Minibinder edits against a bS18 acetyltransferase

The target is the [ribosomal protein bS18]-alanine N-acetyltransferase from Actinomycetota: MNLRPMRWWDIEALMPMERELFGATAWTPEMFWSELSHPETRWYVVAENPETKDVLGYAGLLAPGSEADVQTIAVSSRAQGQGIGRVLLDALIDQARERAATSLLLEVRADNEPAIKLYSGRGFERIAIRRRYYQPGDIDAWVMRLRPLS

The starting binder is a 72-residue helical miniprotein: MRTQREFLKKLFKRIKRLLKEAGKDDEEFMKELEELEKEFKSASPEEFEEIFKKAARLIEEIFKKFGLRLSR

Here is the predicted structure of the unmutated complex.
């Protein structure tokens, strides 16, 4: 597995995975392009198979100052359970440190047990619940925070 | 570079579609788009990253002004 910067020409090829993983909350190509147009505060990375160049996952960070946010982490359904989510999360944490952030926040569906376990295992703590945040279904969001960054 | 050029062409087509579908005759956005297309036509591959950023930010401005949402 190889990590590399996300390029704006990757985005259309990522959309099937985005729609599969996120359904009604999937980003559009325009949202990804918007993110990539602001490299001073955003950092997006792709995990790929070094031989086939198949995309295994991707992640994005917003780091405008001392508080950073995980914008997205996605792992291909065929590649889940192989530690790729952990590698992507660690890359975002490392980049947030490089950009002088002191904390890293995220929002996660309360019913996303695998993601919650990943974040808790890395030291994120739940600091708030946003009730009925995700639609459809009125699913709560957990706000989780890693602080201090190492 | 030919791949990046083709993706930029697709991005410009999408901006034109957004303006048309919004049903707005916004001369300021159309002028911005025309100027950016002119810049793109004369651009070398080294300039494509900057052209991409300008085009993506133009999309942001269109969404903001017209209240457009990215629907599913």
């Amino acid at each position: 597995m190889n990590l590399r910067p996300m390029r704006w020409w990757d985005i259309e090829a990522l959309m099937p995975m985005e729609r599969e993983l996120f359904g009604a909350t999937a980003w559009t190509p325009e949202m990804f392009w918007s993110e990539l147009s602001h490299p001073e505060t955003r950092w997006y990375v792709v995990a790929e198979n070094p031989e086939t160049k198949d995309v295994l996952g991707y992640a994005g960070l917003l780091a405008p100052g001392s508080e950073a946010d995980v914008q997205t982490i996605a792992v291909s359904s065929r590649a889940q359970g192989q530690g790729i989510g952990r590698v992507l999360l660690d890359a975002l944490i490392d980049q947030a440190r490089e950009r002088a952030a002191t904390s890293l926040l995220l929002e996660v569906r309360a019913d996303n047990e695998p993601a919650i376990k990943l974040y808790s295992g890395r030291g994120f703590e739940r600091i708030a619940i946003r009730r009925r945040y995700y639609q459809p279904g009125d699913i709560d969001a957990w706000v989780m925070r890693l602080r201090p960054l190492s | 570079m030919r791949t990046q050029r083709e993706f930029l062409k697709k991005l410009f087509k999408r901006i034109k579609r957004l303006l048309k579908e919004a049903g707005k005759d916004d001369e300021e956005f159309m002028k911005e788009l025309e100027e950016l297309e002119k810049e793109f036509k004369s651009a070398s591959p080294e300039e494509f990253e900057e052209i991409f950023k300008k085009a993506a930010r133009l999309i942001e401005e269109i969404f903001k002004k017209f209240g457009l949402r990215l629907s599913r």

The site on the target comprises the helical residues Trp8, Trp9, Glu12, Pro29, Glu30, Met31, Trp33, Ser34, Leu36 and Ser37, the loop residues Trp27 and His38, and Gln71 on a strand. All structures and outcomes here are predictions from a structural model, unverified by experiment. Each round edits the template, meaning the best binder so far, and is compared with it.

Round 1. The model cannot place the starting binder reliably, so its contacts are unknown. Is Gln4→Gly / Leu8→Gln / Phe52→Leu, in helices 1 and 3, likely to harm binding? Result: Yes, it is likely harmful, and the binder still has no dependable position. Glycine may weaken the helix and the other edits remove hydrophobic surface, but no contacts are available to confirm either explanation.

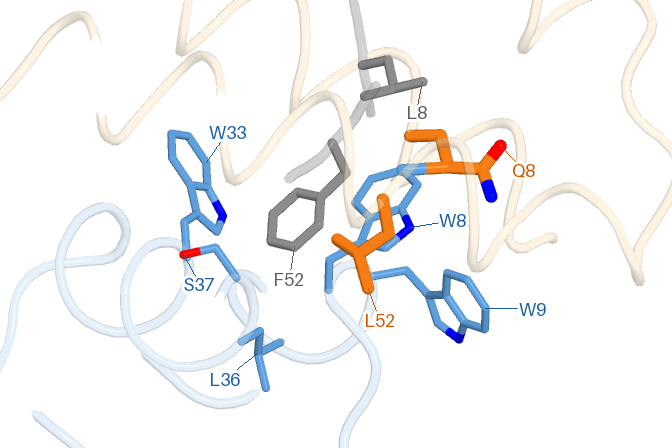
Phe52→Leu and Leu8→Gln near target Trp8, Trp9, Trp33, Leu36 and Ser37, with old side chains gray, new ones orange and target residues blue. These views use one predicted model apiece and draw its polar contacts as dashes; the text counts only contacts that most of the models share.

Round 2. Binder Leu11 in helix 1 and Ala56 in helix 3 likewise have no known partners. How does binding shift, if at all, with Leu11→Tyr / Ala56→Ile? Result: The prediction shifts downward, and the placement stays uncertain. Both replacements are larger, so crowding is one possible cause.

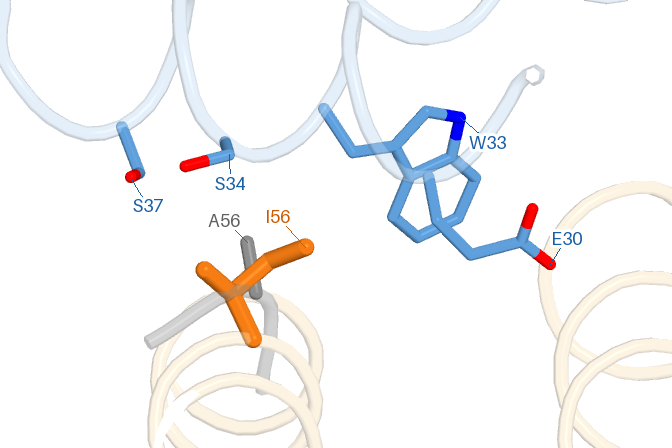
Ala56→Ile near target Glu30, Trp33, Ser34 and Ser37.

Round 3. The template is still the unplaced starting binder. What would you expect from Leu11→Met / Ser71→Gly, in helix 1 and the tail? Result: Expect much stronger binding, probably. The binder now settles on the site, with Met11 against target Trp33 and Gly71 making no lasting contact. Flexible methionine may fit the indole ring better than branched leucine, and glycine may free the tail, so neither can take sole credit. Both edits enter the template.

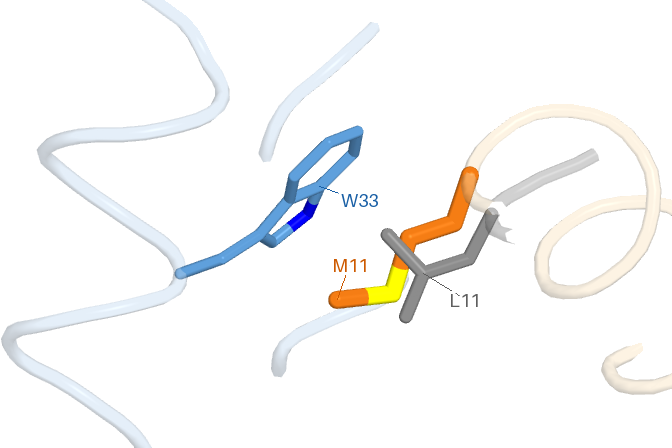
Leu11→Met beside target Trp33.

Round 4. The binder's last residue, Arg72, only grazes target Gln71. Is Arg72→Ser predicted to be the better binder? Result: No, it is predicted to be far worse, and the model can no longer place it. So light a contact does not explain the loss, though arginine's charge may help near an acidic target surface.

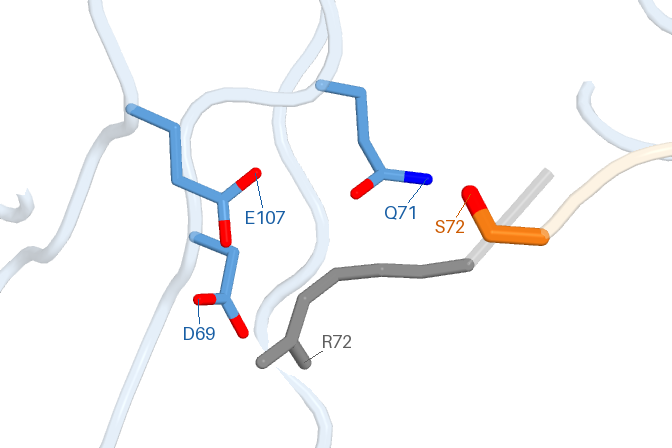
Arg72→Ser near target Asp69, Gln71 and Glu107.

Round 5. Binder Arg2, just before helix 1, has no regular partner, while Phe7 rests on target Trp8 and Trp9, and Met11 on target Trp33. Is Arg2→His / Phe7→Trp / Met11→Arg likely to harm binding? Result: Yes, it is likely very harmful, leaving no reliable binding position. A larger ring may crowd the tryptophan pair, and arginine brings charge to a hydrophobic contact. Their effects cannot be separated here.

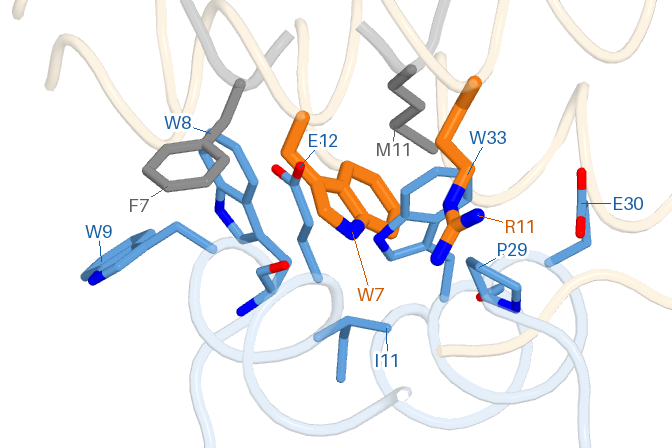
Phe7→Trp and Met11→Arg overlaid on the template's pose, near target Trp8, Trp9, Glu12 and Trp33.

Round 6. Binder Met11 lies against target Trp33. How does binding shift with Met11→Trp alone? Result: It is predicted to fall steeply, and the docking becomes uncertain. Hydrophobicity is apparently not enough at this position. A rigid double ring probably cannot fit where a slim, flexible chain does.

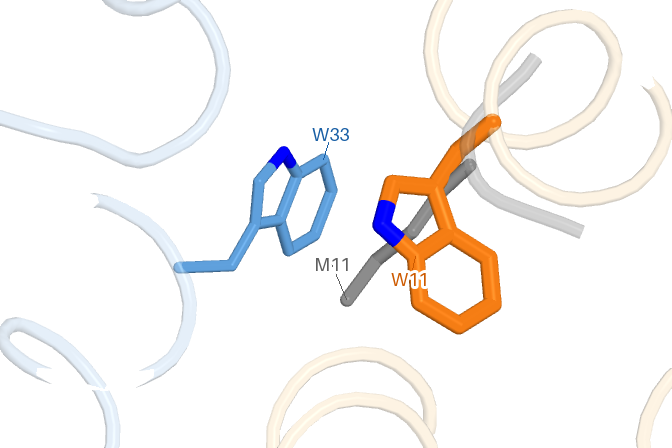
Met11→Trp beside target Trp33.

Round 7. Binder Lys10 in helix 1 forms a salt bridge with target Glu12. Phe63 in helix 3 leans on target Glu30, and Leu70 in the tail on target Met31. What would you expect from Lys10→Gln / Phe63→Glu / Leu70→Asp? Result: Expect much weaker binding, likely, with no settled arrangement. The set removes a charge pair and two hydrophobic contacts, and its new acids may repel target Glu30.

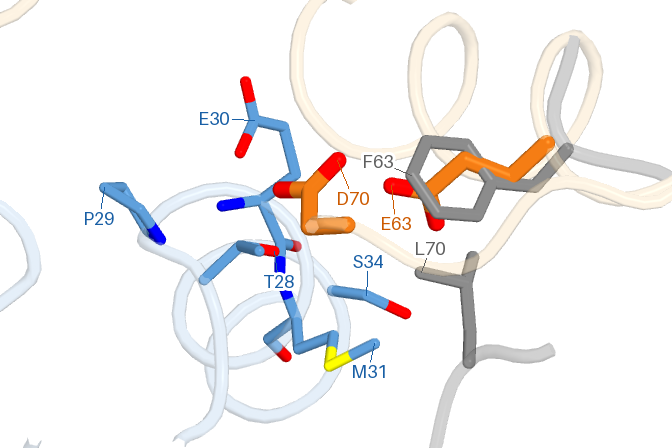
Leu70→Asp and Phe63→Glu overlaid on the template's pose, near target Pro29, Glu30 and Met31.

Round 8. In helix 1, Gln4 touches target Trp8 and Trp9, and Arg14 lies on target Pro29 and Trp33. In helix 3, Glu60 packs against and hydrogen-bonds to target Ser34 and His38. Is Gln4→Asn / Arg14→His / Glu60→Asp predicted to bind better? Result: No, it is predicted to be worse, though it stays docked. Asn4 reaches only Trp8, and Asp60 keeps the hydrogen bond to Ser34 but loses the one to His38. His14 keeps arginine's partners and adds a hydrogen bond to target Glu30. Elsewhere, binder Phe63 gains target Met31 and Ser34, while Phe52 loses target Ser37. The shorter reach of the new side chains may outweigh the gains.

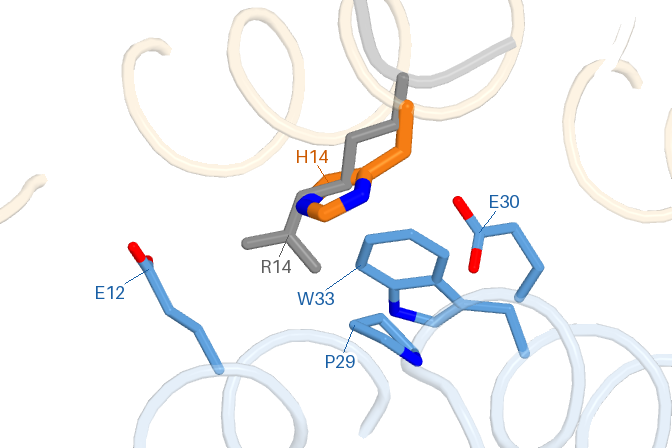
Arg14→His near target Glu12, Pro29, Glu30 and Trp33.

Round 9. Binder Leu8, in helix 1, sits against target Trp8. Is Leu8→Glu likely to harm binding? Result: Yes, it is likely very harmful, and the model loses its confidence in the complex. A carboxylate prefers water and is probably a poor substitute for leucine against an aromatic ring.

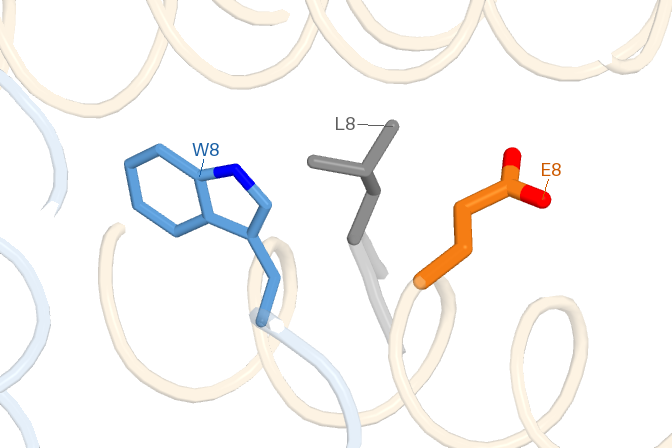
Leu8→Glu beside target Trp8.

Round 10. Binder Phe7 covers target Trp8 and Trp9, Leu8 touches target Trp8, and Phe52 spans target Trp8, Trp33, Leu36 and Ser37. How does binding shift with Phe7→Met / Leu8→Phe / Phe52→Val? Result: The prediction drops sharply, with no dependable placement. All three positions remain hydrophobic, which suggests that size and shape matter around target Trp8.

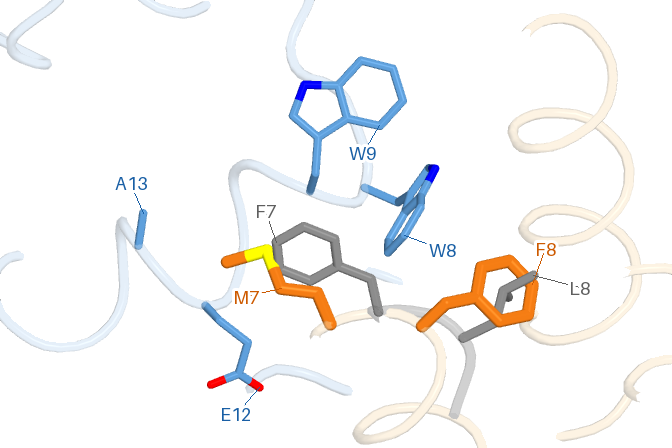
Phe7→Met and Leu8→Phe near target Trp8, Trp9 and Glu12.

Round 11. Binder Arg14 contacts target Pro29 and Trp33, Ala56 also touches Trp33, and Glu60 hydrogen-bonds to target Ser34 and His38. What would you expect from Arg14→Glu / Ala56→Gln / Glu60→Leu? Result: Expect far weaker binding, probably, and no clear docking. Leucine cannot make those hydrogen bonds, glutamine may be too large for alanine's space, and Glu14 could repel target Glu30. Any of these might be responsible.

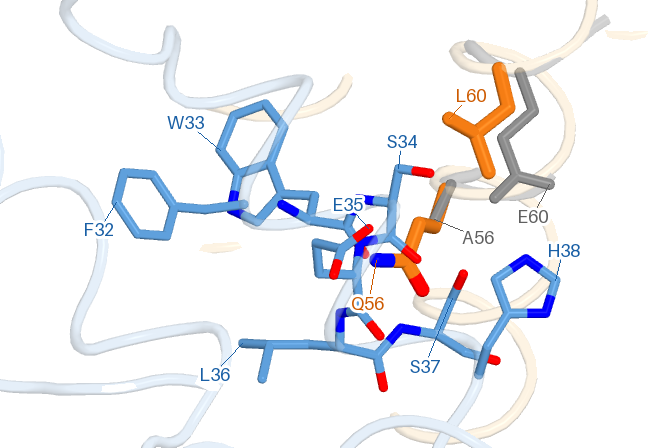
Glu60→Leu and Ala56→Gln overlaid on the template's pose, near target Trp33, Ser34, Ser37 and His38.

Round 12. Binder Met11, Arg14 and Phe52 all touch target Trp33. Is Met11→Ala / Arg14→Gln / Phe52→Val predicted to be the better binder? Result: No, it is predicted to be much worse, and its position is unresolved. Shrinking all three side chains probably leaves that tryptophan poorly covered.

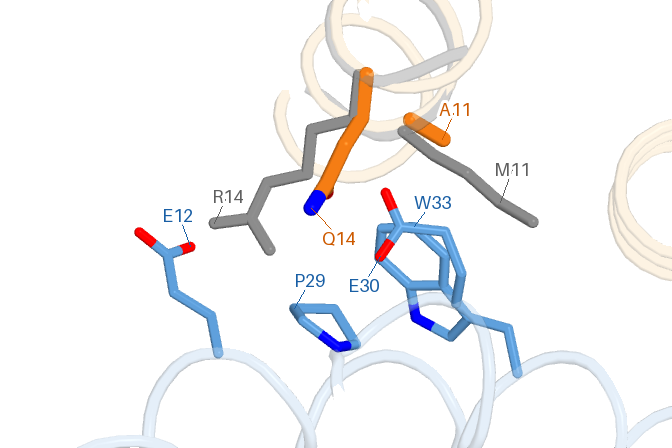
Arg14→Gln and Met11→Ala overlaid on the template's pose, near target Pro29, Glu30 and Trp33.

Round 13. Binder Phe63 rests on target Glu30. Is Phe63→Leu likely to harm binding? Result: Yes, it is likely harmful, although the binder stays on the site. Leu63 merely brushes Glu30, and binder Leu70 loses its contact with target Met31. The ring seems to offer reach and flat surface that leucine lacks.

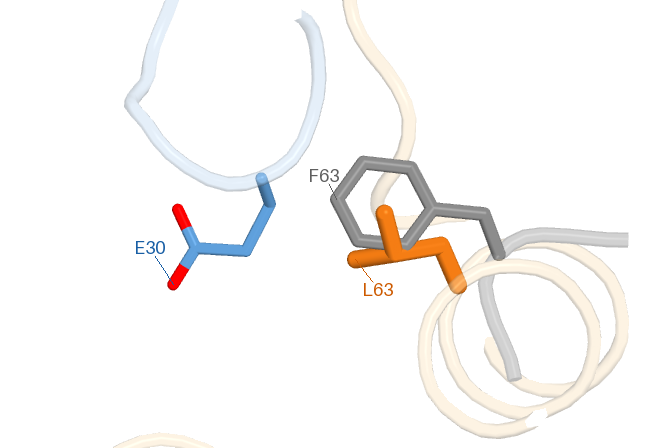
Phe63→Leu beside target Glu30.

Round 14. The template still has Phe63 against target Glu30. How does binding shift with Phe63→Tyr? Result: It is not predicted to shift appreciably, so the template keeps phenylalanine. Tyr63 preserves the contact, binder Leu70 now touches Glu30 too, and binder Arg57 gains a hydrogen bond to target Ser37. The ring appears to be what counts, with the hydroxyl tolerated.

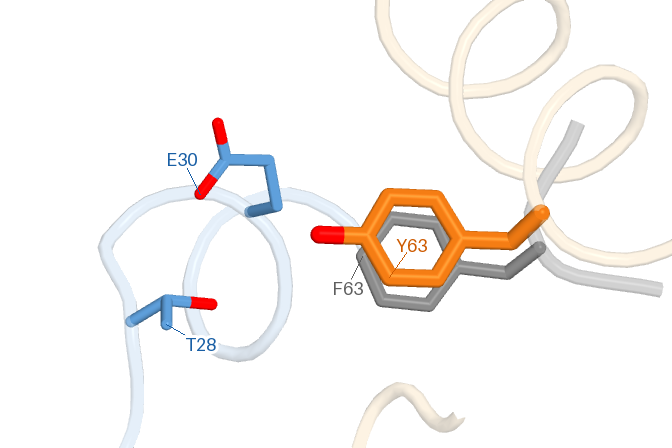
Phe63→Tyr near target Thr28 and Glu30.

Round 15. Binder Phe52 nestles among target Trp8, Trp33, Leu36 and Ser37. What would you expect from Phe52→Val alone? Result: Expect much weaker binding, likely, with no trustworthy placement. Valine is probably too short to bridge these residues. This edit could by itself account for the losses in rounds 10 and 12, so those rounds say little about its companions.

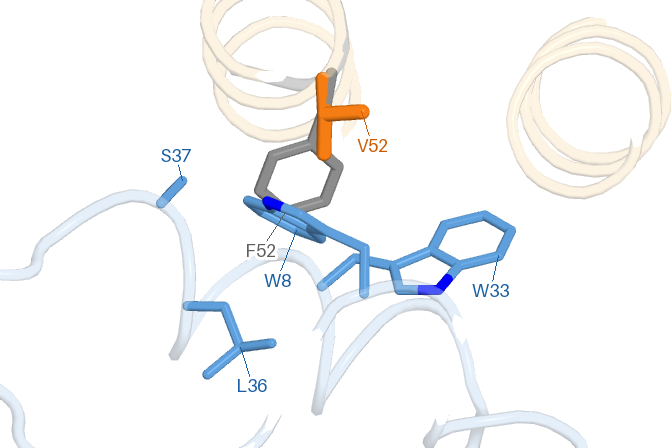
Phe52→Val among target Trp8, Trp33, Leu36 and Ser37.

Round 16. Binder Phe52 occupies that same patch, and Arg72 lightly touches target Gln71. Is Phe52→Leu / Arg72→Pro predicted to bind better? Result: No, it is predicted to be far worse, and the model cannot dock it with confidence. Leucine may underfill the patch, but replacing Arg72 was already costly in round 4, so the cause remains open.

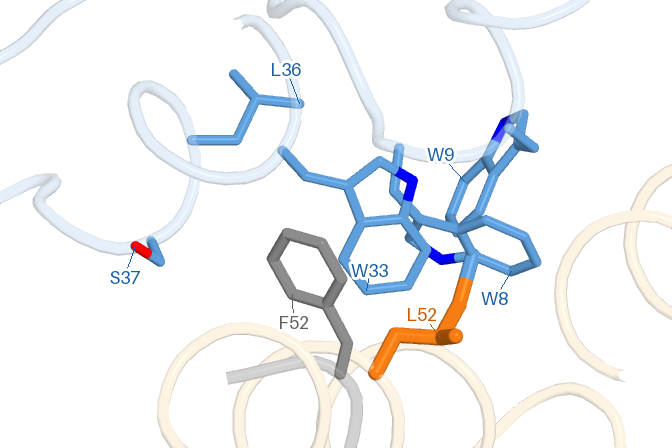
Phe52→Leu near target Trp8, Trp9, Trp33, Leu36 and Ser37.

Round 17. Binder Phe7 lies against target Trp8 and Trp9. Is Phe7→His likely to harm binding? Result: No, it is likely highly beneficial, and His7 joins the template. It keeps both tryptophan contacts, while binder Arg57 now packs against and hydrogen-bonds to target Ser37. A smaller, polar ring may seat better here while still offering a flat face, although the contacts only partly explain so large a gain.

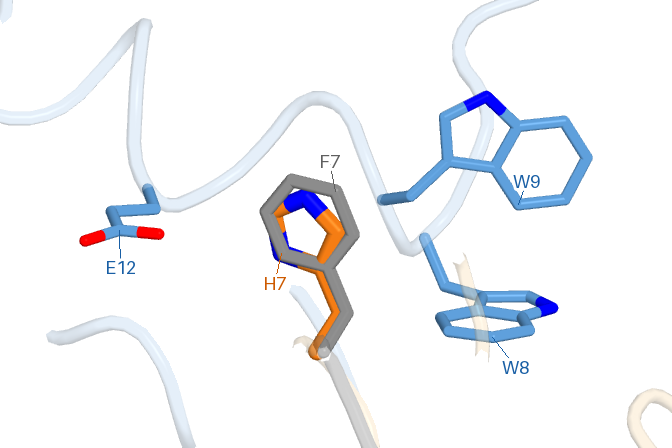
Phe7→His near target Trp8, Trp9 and Glu12.

Round 18. Binder Lys10 touches target Glu12 and forms a salt bridge with it. Glu21 in helix 1 and Phe29 in helix 2 have no consistent target partners. How does binding shift with Lys10→Val / Glu21→Lys / Phe29→Leu? Result: It is predicted to shift upward, and all three edits are carried forward. Val10 still touches Glu12, without the salt bridge, and Lys21 and Leu29 make no lasting target contact. Binder Arg57 loses its hold on target Ser37, and Ile59 its contact with target Trp33. These changes do not explain the gain, which might come from the binder's internal packing or overall charge.

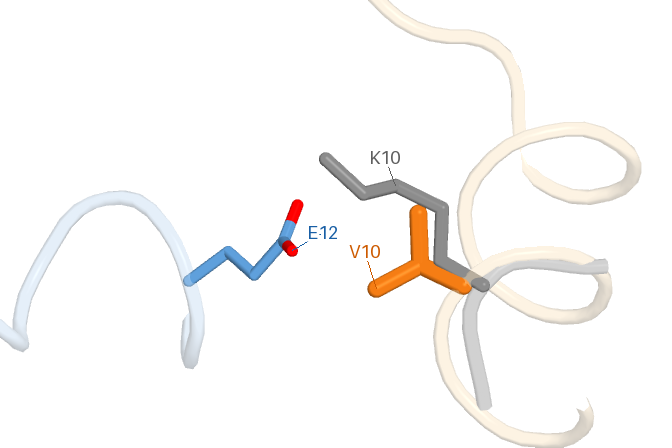
Lys10→Val beside target Glu12.

Round 19. Binder Ala56 skims target Trp33 and Ser37, Glu60 hydrogen-bonds to target Ser34 and His38, and Arg72 grazes target Trp27 and Gln71. What would you expect from Ala56→Thr / Glu60→Thr / Arg72→Val? Result: Expect far weaker binding, probably, with the placement again in doubt. Threonine lacks glutamate's reach, its branching suits helices poorly, and the terminal arginine is gone. No single edit can be blamed.

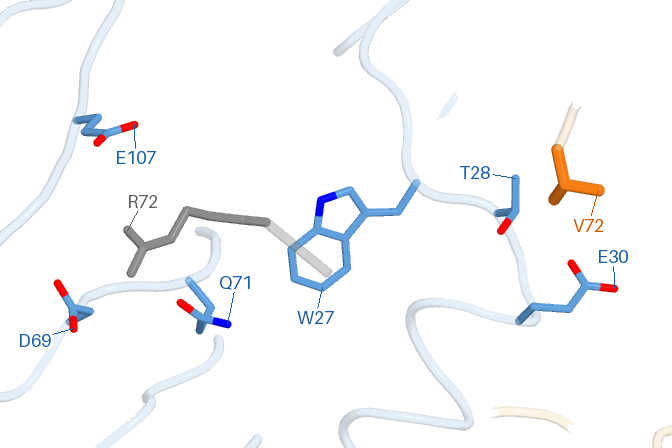
Arg72→Val overlaid on the template's pose, near target Trp27, Asp69, Gln71 and Glu107.

The best design overall is the template from round 18. It carries Phe7→His / Lys10→Val / Leu11→Met / Glu21→Lys / Phe29→Leu / Ser71→Gly, has a confidently modelled interface, and is predicted to bind far better than the start: MRTQREHLKVMFKRIKRLLKKAGKDDEELMKELEELEKEFKSASPEEFEEIFKKAARLIEEIFKKFGLRLGR

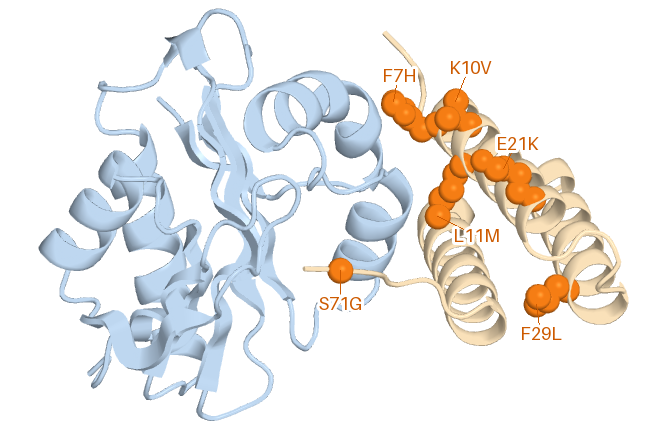
The final complex, with the target pale blue, the binder pale orange and side chains that differ from the start shown as orange spheres.

What does this target want from a binder? The predictions favor close-fitting cover for its Trp8, Trp9 and Trp33, supplied by binder helices 1 and 3. That means a large aromatic ring at binder position 52, flexible methionine at 11 and leucine at 8. Position 7 does best with histidine, which in the final model also hydrogen-bonds to the backbone of target Trp9. Position 63 favors phenylalanine or tyrosine against target Glu30.

Polar contacts surround this core in the final model. Binder Glu60 reaches target Ser34 and His38, Glu49 hydrogen-bonds to target Trp8, and Arg2 and Arg14 form salt bridges with target Glu12 and Glu30, respectively. Binder Gln4 adds packing on the tryptophan pair, and Leu70 on target Met31. The salt bridge from position 10 appears dispensable, whereas Arg72 seems worth keeping despite its faint contacts.

The clearest things to avoid, each tested alone, are valine at 52, tryptophan at 11, glutamate at 8, leucine at 63 and serine at 72. The predictions also lean against enlarging Ala56 or replacing Glu60, though those changes were tried only alongside others.